User: The target is a polyketide cyclase from Ornithinibacillus bavariensis: MQVGDAIEFVGPGVEGDQTVHIYGRLLAFEEYKLLSYTDHPGPSHHDRHAELESTVTIRLNTVGNCTLLQLVNDQWTDNNPQFEKADQFWWMILSNIKTIAETGKPLDFGYKV

The starting design is a 73-residue minibinder: MKIKIFKDPDFYVVVDENGRIIEVGILIPEKKLEKYLKKFLKEKNIKFSKSYFEQILNLLQYNSGLGLIAIIK

The predicted pose of the binder on its target:
């Protein structure tokens, strides 16, 4: 992984095909410490997907016997509709990861494609 | 601009003046995270040779409820 690499998040589309749901490029990378990338909705989600951008930054720190995982989603382009979705999205994901790691059982958010 | 921080011992959020979440943090026992990450990648047939952050990205996006897999090109 290096700065400028393309990132794609791929999964099932509405036709059962492999679809790029989110894409971007690496902005910063320090193994075990820092990752930052641009985040766009995939072409199937918005006509103006290339203009709809934000930045995701993930930091890892050791705190005693624990890992602190911090996620920031900022640098939103003006009037970006994905901003409203992100407000709910990231805390739910991190909450689910923590729940599974601590209990062995996932939360069920009920998302549909 | 005013930033409000909501915090408990092992989970926090930072909100902006409009109440929107701009940062989320979690504190997980390191060995539990590592154990779950290895199990997750094996169960989903994701290669262990990927960098640690590629593994983290797959964990984050797969658990978004859409079952997404991260691809670095």
């Amino acid at each position: 992984m290096q700065v400028g690499d393309a990132i794609e998040f791929v999964g099932p589309g509405v036709e059962g095909d492999q679809t790029v749901h989110i894409y971007g490029r690496l902005l910063a990378f320090e193994e075990y410490k820092l990752l930052s990338y641009t985040d766009h909705p995939g072409p199937s989600h918005h006509d103006r997907h290339a203009e709809l951008e934000s930045t995701v930054t993930i930091r890892l720190n050791t705190v005693g016997n624990c890992t602190l995982l911090q996620l920031v989603n900022d640098q939103w382009t003006d009037n970006n509709p994905q901003f409203e979705k992100a407000d709910q999205f990231w805390w739910m994901i991190l909450s689910n990861i923590k729940t599974i790691a601590e209990t062995g059982k996932p939360l069920d958010f009920g998302y549909k494609v | 601009m005013k930033i409000k921080i909501f915090k408990d011992p092992d989970f926090y959020v930072v909100v902006d003046e409009n109440g929107r979440i701009i940062e989320v943090g979690i504190l997980i026992p390191e060995k539990k995270l590592e154990k779950y990450l290895k199990k997750f990648l094996k169960e989903k047939n994701i290669k262990f040779s990927k960098s640690y952050f590629e593994q983290i990205l797959n964990l984050l996006q797969y658990n978004s409820g859409l079952g997404l897999i991260a691809i670095i090109k």

How does it sit?

Model: All structures and binding outcomes here are computed predictions, not experimental findings. The binder's third strand pairs with the target backbone from Thr67 to Asn73, and its fourth strand with target Ala6 to Val10. Its second helix lays Phe53, Leu57 and Leu60 against a hydrophobic surface including target Leu35, Tyr37 and Ile93. Each trial edits the best design so far, the parent sequence.

User: In the computational model, do E23D and S51N tighten or loosen the complex?

Model: They loosen it greatly, leaving no reliable pose. Binder Glu23 originally hydrogen-bonds to target Gln70 and rests against Val72, while binder Ser51 only grazes the target. The shorter aspartate may not reach its partner, though either edit could be responsible.

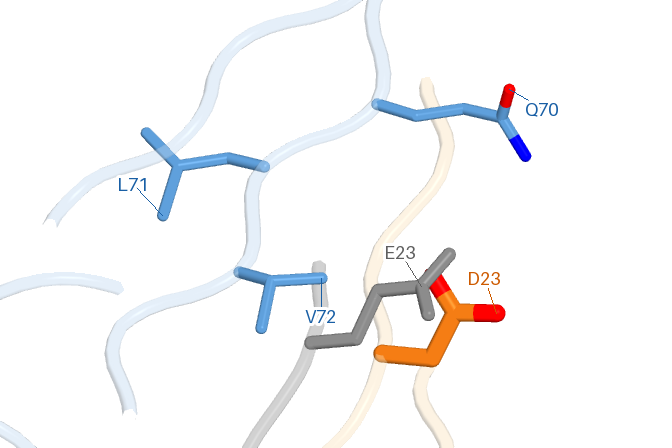
E23D, with the old side chain gray, the new one orange, and target Gln70, Leu71 and Val72 blue. In every panel, a dashed line is a polar contact in that particular model; the discussion ignores those that don't recur across predictions.

User: Are L27F and L68I harmful or helpful?

Model: Neither; the prediction is roughly neutral, so the parent sequence stays. Binder Phe27 keeps leucine's contacts with target Val63 and Leu68, but loses Cys66 and a backbone hydrogen bond to Lys98. In a binder loop, Ile68 meets target Phe9 and His21 just as leucine does.

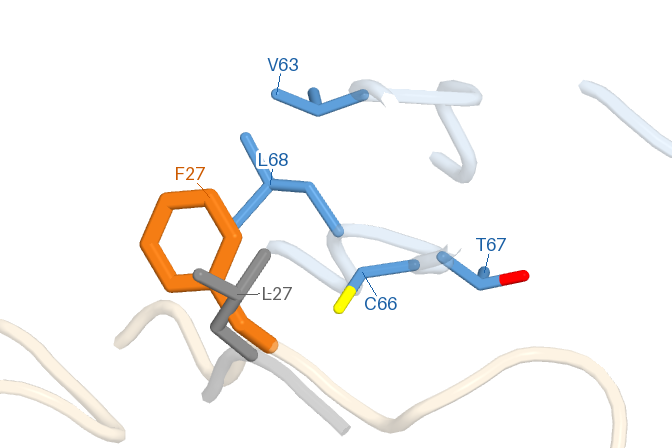
L27F beside target Val63, Cys66 and Leu68.

User: Would the I26T and Q61Y variant outcompete the parent sequence?

Model: Plausibly not; they look evenly matched in the model, and neither edit is kept. Binder Thr26 preserves strand pairing but gives up target Leu94. On the second helix, Tyr61 retains target Phe9, adds Ile22, Phe89 and Trp90, and hydrogen-bonds to Tyr37. A gain there may offset a loss on the strand.

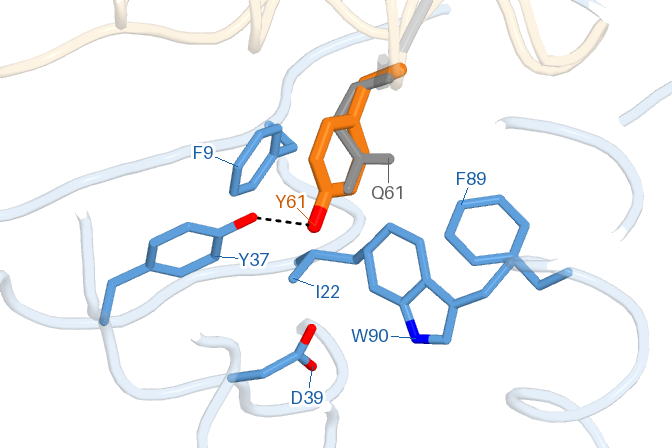
Q61Y among target Phe9, Ile22, Tyr37, Phe89 and Trp90.

User: Do F11Y and Q61M improve binding, or are they a liability?

Model: Neither; they are predicted to be neutral and are set aside. Tyr11, on the binder's second strand, keeps target Trp91 and adds Lys98. Binder Met61 extends beyond target Phe9 to Phe89 and Trp90. Again, more contact with this aromatic patch brings no net gain.

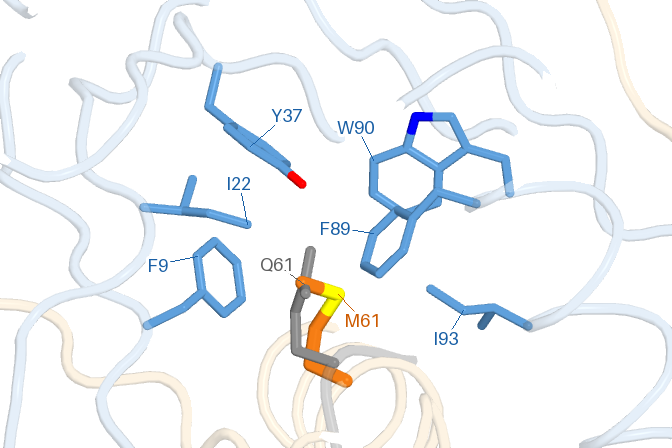
Q61M near target Phe9, Phe89 and Trp90.

User: Are V24L and I28A gain-of-affinity edits?

Model: No, predicted affinity falls sharply, and the binder cannot be placed with confidence. In the parent sequence both residues belong to the paired third strand, with Val24 against target Trp91 and Leu94, and binder Ile28 against target Lys98. Beta-branched side chains favor strands, so removing both may undermine that pairing.

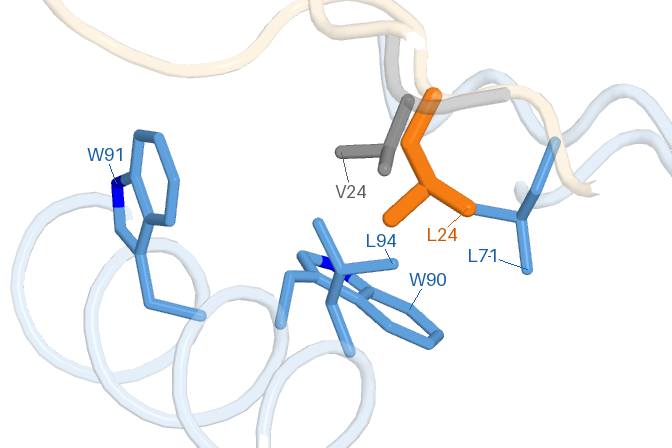
V24L with target Leu71, Trp90, Trp91 and Leu94.

User: Would Y52H with I72L make a stronger or a weaker candidate?

Model: Much weaker, the model suggests. On the second helix, His52 keeps target Tyr32 and the backbone hydrogen bond to Glu31, but loses target Leu60. On the fourth strand, Leu72 holds target Met1 and Ile7 but loses Asp5. Thinner packing may contribute, although these modest changes hardly explain so large a drop.

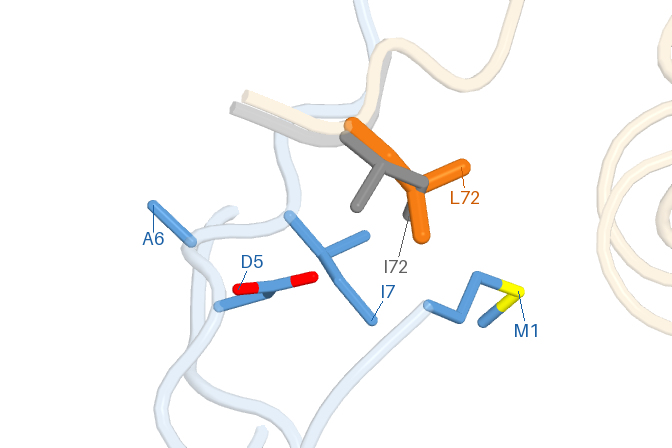
I72L beside target Met1, Asp5 and Ile7.

User: In the model, do F11L and I72E tighten or loosen the complex?

Model: They loosen it. Binder Leu11 loses phenylalanine's contact with target Trp91 and merely brushes Ser95. Binder Glu72 finds no stable partner, whereas isoleucine lies against target Met1, Asp5 and Ile7. Both edits remove nonpolar packing, and a carboxylate may be unwelcome near target Asp5.

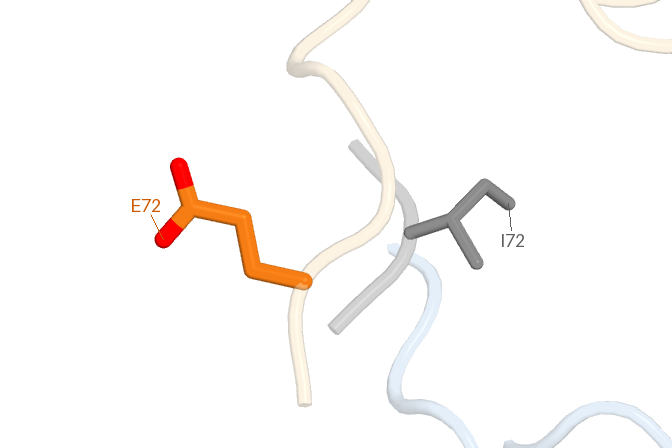
I72E, with the old binder overlaid on the new pose and no target residue close enough to draw.

User: Are L27I and I69Y harmful or helpful?

Model: Helpful, by prediction, and both enter the parent sequence. Binder Ile27 loses target Val63 but keeps Cys66, Leu68 and the backbone hydrogen bond to Lys98. Binder Tyr69 preserves the fourth strand's pairing with target Val10. The contacts offer no clear explanation, though isoleucine's preference for strands might help at position 27.

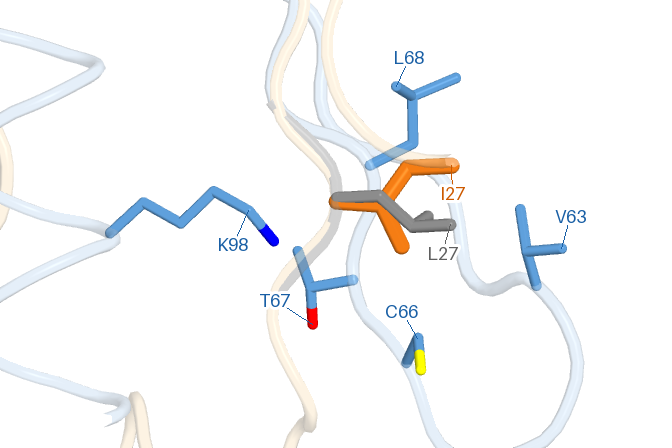
L27I with target Val63, Cys66, Leu68 and Lys98.

User: Would the I26S and I71K variant outcompete this parent sequence?

Model: No, it is predicted to lose badly, with no dependable pose. Binder Ile26 normally lies against target Leu94 and Lys98, and binder Ile71 against target Val10. Making both polar plausibly strips hydrophobic support from both pairing strands at once.

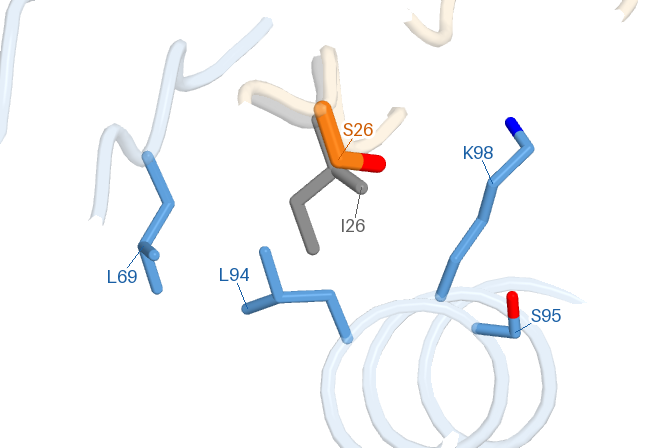
I26S near target Leu69, Leu94 and Lys98.

User: Do V24L and E54W improve binding, or are they a liability?

Model: They are a predicted liability. Binder Leu24 retains valine's pairing with target Leu71 and its contacts with Trp90, Trp91 and Leu94. On the second helix, Trp54 settles against target Met1, which glutamate scarcely reaches. These contacts don't explain the loss. Both trials containing V24L fare poorly, hinting that valine fits better, but neither isolates it.

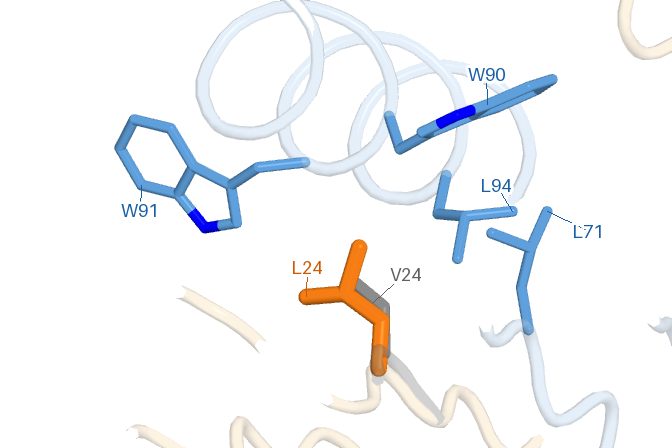
V24L beside target Leu71, Trp90, Trp91 and Leu94.

User: Are I26L and K73L gain-of-affinity edits?

Model: No, they reduce computed affinity. Binder Leu26 keeps isoleucine's partners, but its neighbors Ile27 and Ile28 lose their hold on target Lys98. At the binder's C-terminus, Leu73 still pairs with target Ala6 but cannot form lysine's salt bridge to Glu8. That missing charge pair is one plausible cause.

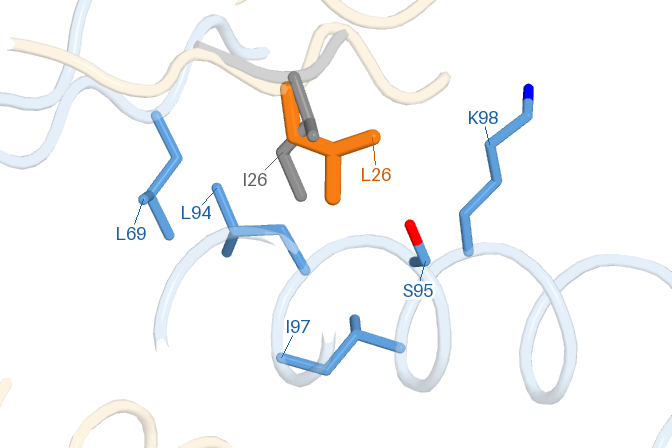
I26L among target Leu69, Leu94 and Lys98.

User: Would L60F with I71W make a stronger or a weaker candidate?

Model: Far weaker, it seems from the prediction. Binder Phe60 adds target Ile58 and Leu71 to the existing Ile93 and Ile97 contacts, while binder Trp71 keeps target Glu8 and Val10. However, the third strand loses packing against target Trp91 and Lys98. The added bulk may shift the binder out of its fit.

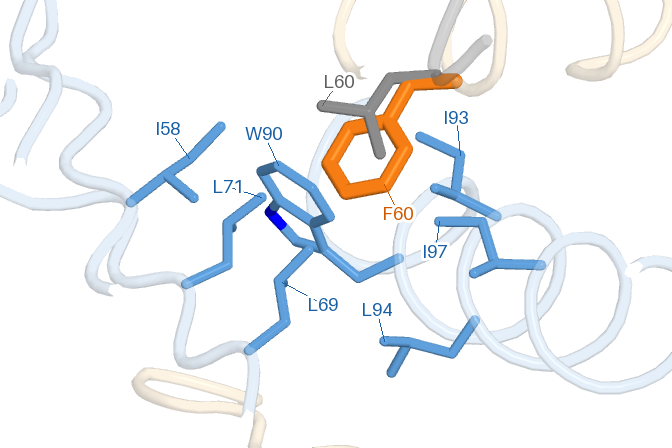
L60F among target Ile58, Leu71, Ile93 and Ile97.

User: In the model, do I26V and L68M tighten or loosen the complex?

Model: They loosen it. Binder Val26 still pairs with target Leu69 and touches Leu94 and Lys98, and binder Met68 retains target Phe9, Val10 and His21. With the same partners at both positions, the contacts leave the decline unexplained.

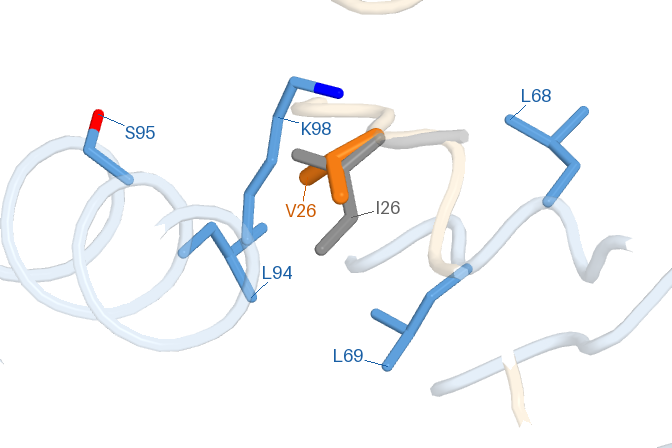
I26V beside target Leu69, Leu94 and Lys98.

User: Are R20K and Q61A harmful or helpful?

Model: Helpful in the model, so both join the parent sequence. In a binder loop, Lys20 keeps arginine's positive charge and its contacts with target Phe83 and Asp87. Binder Ala61 still touches target Phe9. Alanine may stabilize the helix or avoid placing a polar amide in an aromatic patch, but the contacts don't settle why, and neither edit can take sole credit.

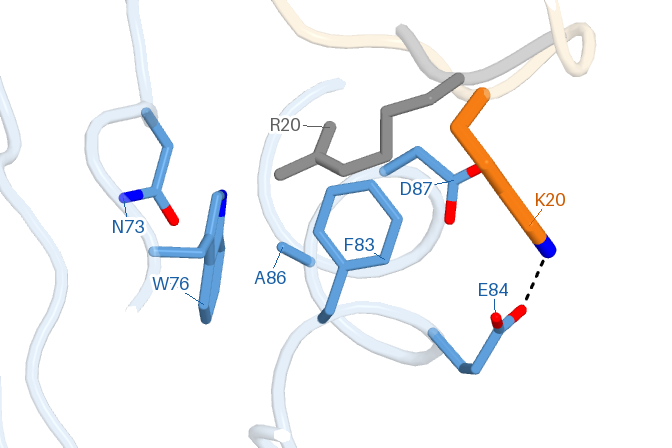
R20K near target Phe83, Glu84 and Asp87.

User: Would the F53L and Y69K variant outcompete that parent sequence?

Model: Plausibly not; they are modelled as evenly matched, so the parent sequence stays. Binder Leu53 loses target Met1, Lys33 and Ile58, gains Glu31, and keeps Phe29, Tyr32, Leu34, Leu35 and Leu60, perhaps preserving enough hydrophobic contact. Binder Lys69 maintains backbone pairing but lacks the packing against target Val10 and hydrogen bond to Gln18 that tyrosine now shows, suggesting those are dispensable.

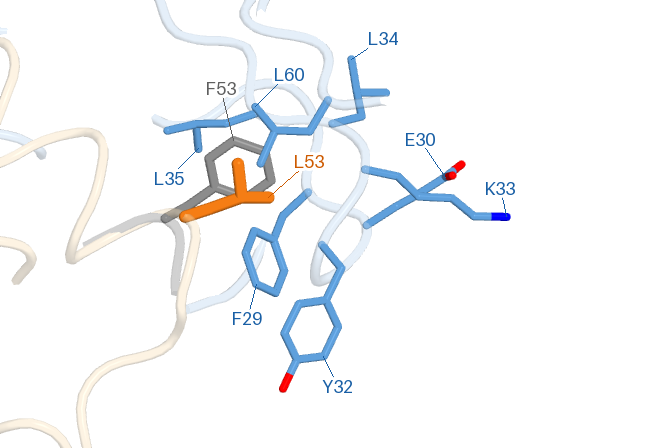
F53L among target Phe29, Tyr32, Leu35 and Leu60.

User: Do L57F and K73D improve binding, or are they a liability?

Model: They are a liability in the prediction. Binder Phe57 keeps target Leu35 and Tyr37 and adds Ile7 and Phe9. Binder Asp73 keeps its backbone pairing but loses both the packing and the salt bridge with target Glu8. Both replacements of Lys73 accompany a decline, which suggests its charge matters.

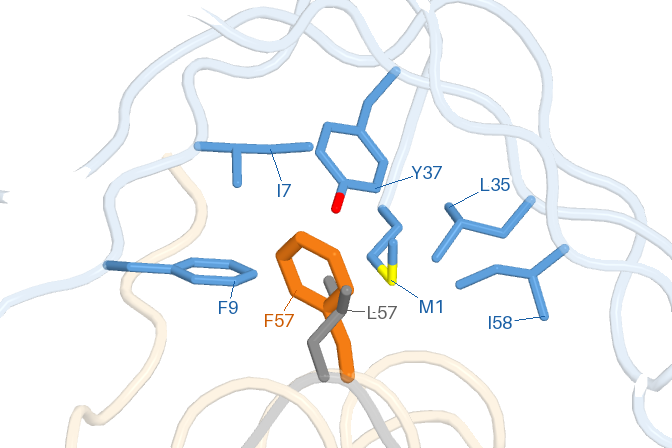
L57F with target Ile7, Phe9, Leu35 and Tyr37.

User: Are E23V and I28A gain-of-affinity edits?

Model: No, modelled affinity drops steeply. Binder Val23 still touches target Val72 but cannot hydrogen-bond to Gln70. Binder Ala28 stays paired with target Thr67 but no longer reaches Lys98. Each position also features in an earlier severe loss, so both side chains may matter beyond the backbone pairing.

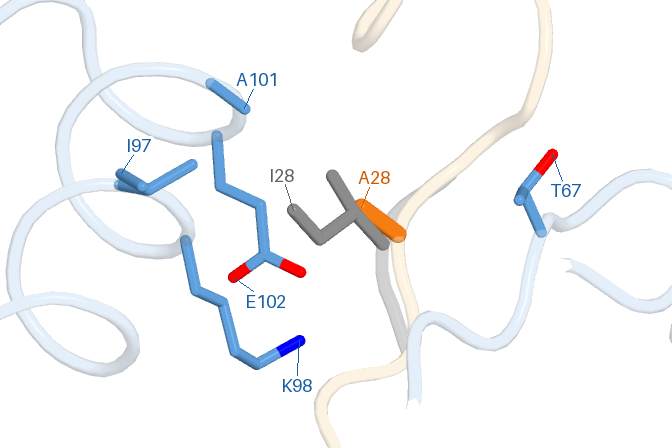
I28A near target Thr67, Lys98 and Ala101.

User: Which design comes out best, and what does this target want?

Model: The best carries R20K, L27I, Q61A and I69Y: MKIKIFKDPDFYVVVDENGKIIEVGIIIPEKKLEKYLKKFLKEKNIKFSKSYFEQILNLLAYNSGLGLYAIIK

It has a confidently modelled interface and is predicted to bind far better than the starting design.

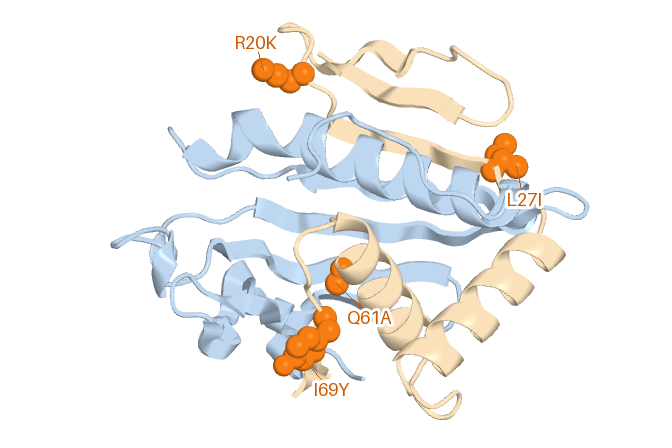
The whole final complex, with the target pale blue, the binder pale orange and the side chains that differ from the start as orange spheres.

The predictions favor two binder strands paired with the target's backbone and supported by beta-branched hydrophobic side chains: Val24, Ile26, Ile27 and Ile28 on one, Ile71 and Ile72 on the other. They also favor Glu23 reaching target Gln70, and a positive Lys73 beside target Glu8.

On the binder's second helix, they favor Tyr52 against target Tyr32, phenylalanine or leucine at 53, leucines at 57 and 60, and a small Ala61, which arrives together with Lys20 in the loop. Binder position 69 seems more tolerant, accepting tyrosine or lysine while its backbone stays paired.

They disfavor stripping the strands of hydrophobic packing, removing the polar partners of target Gln70 and Glu8, and adding aromatic bulk at binder positions 54, 57, 60 or 71, even where it creates new contacts. Because every trial combines two edits, each single-position preference remains an inference.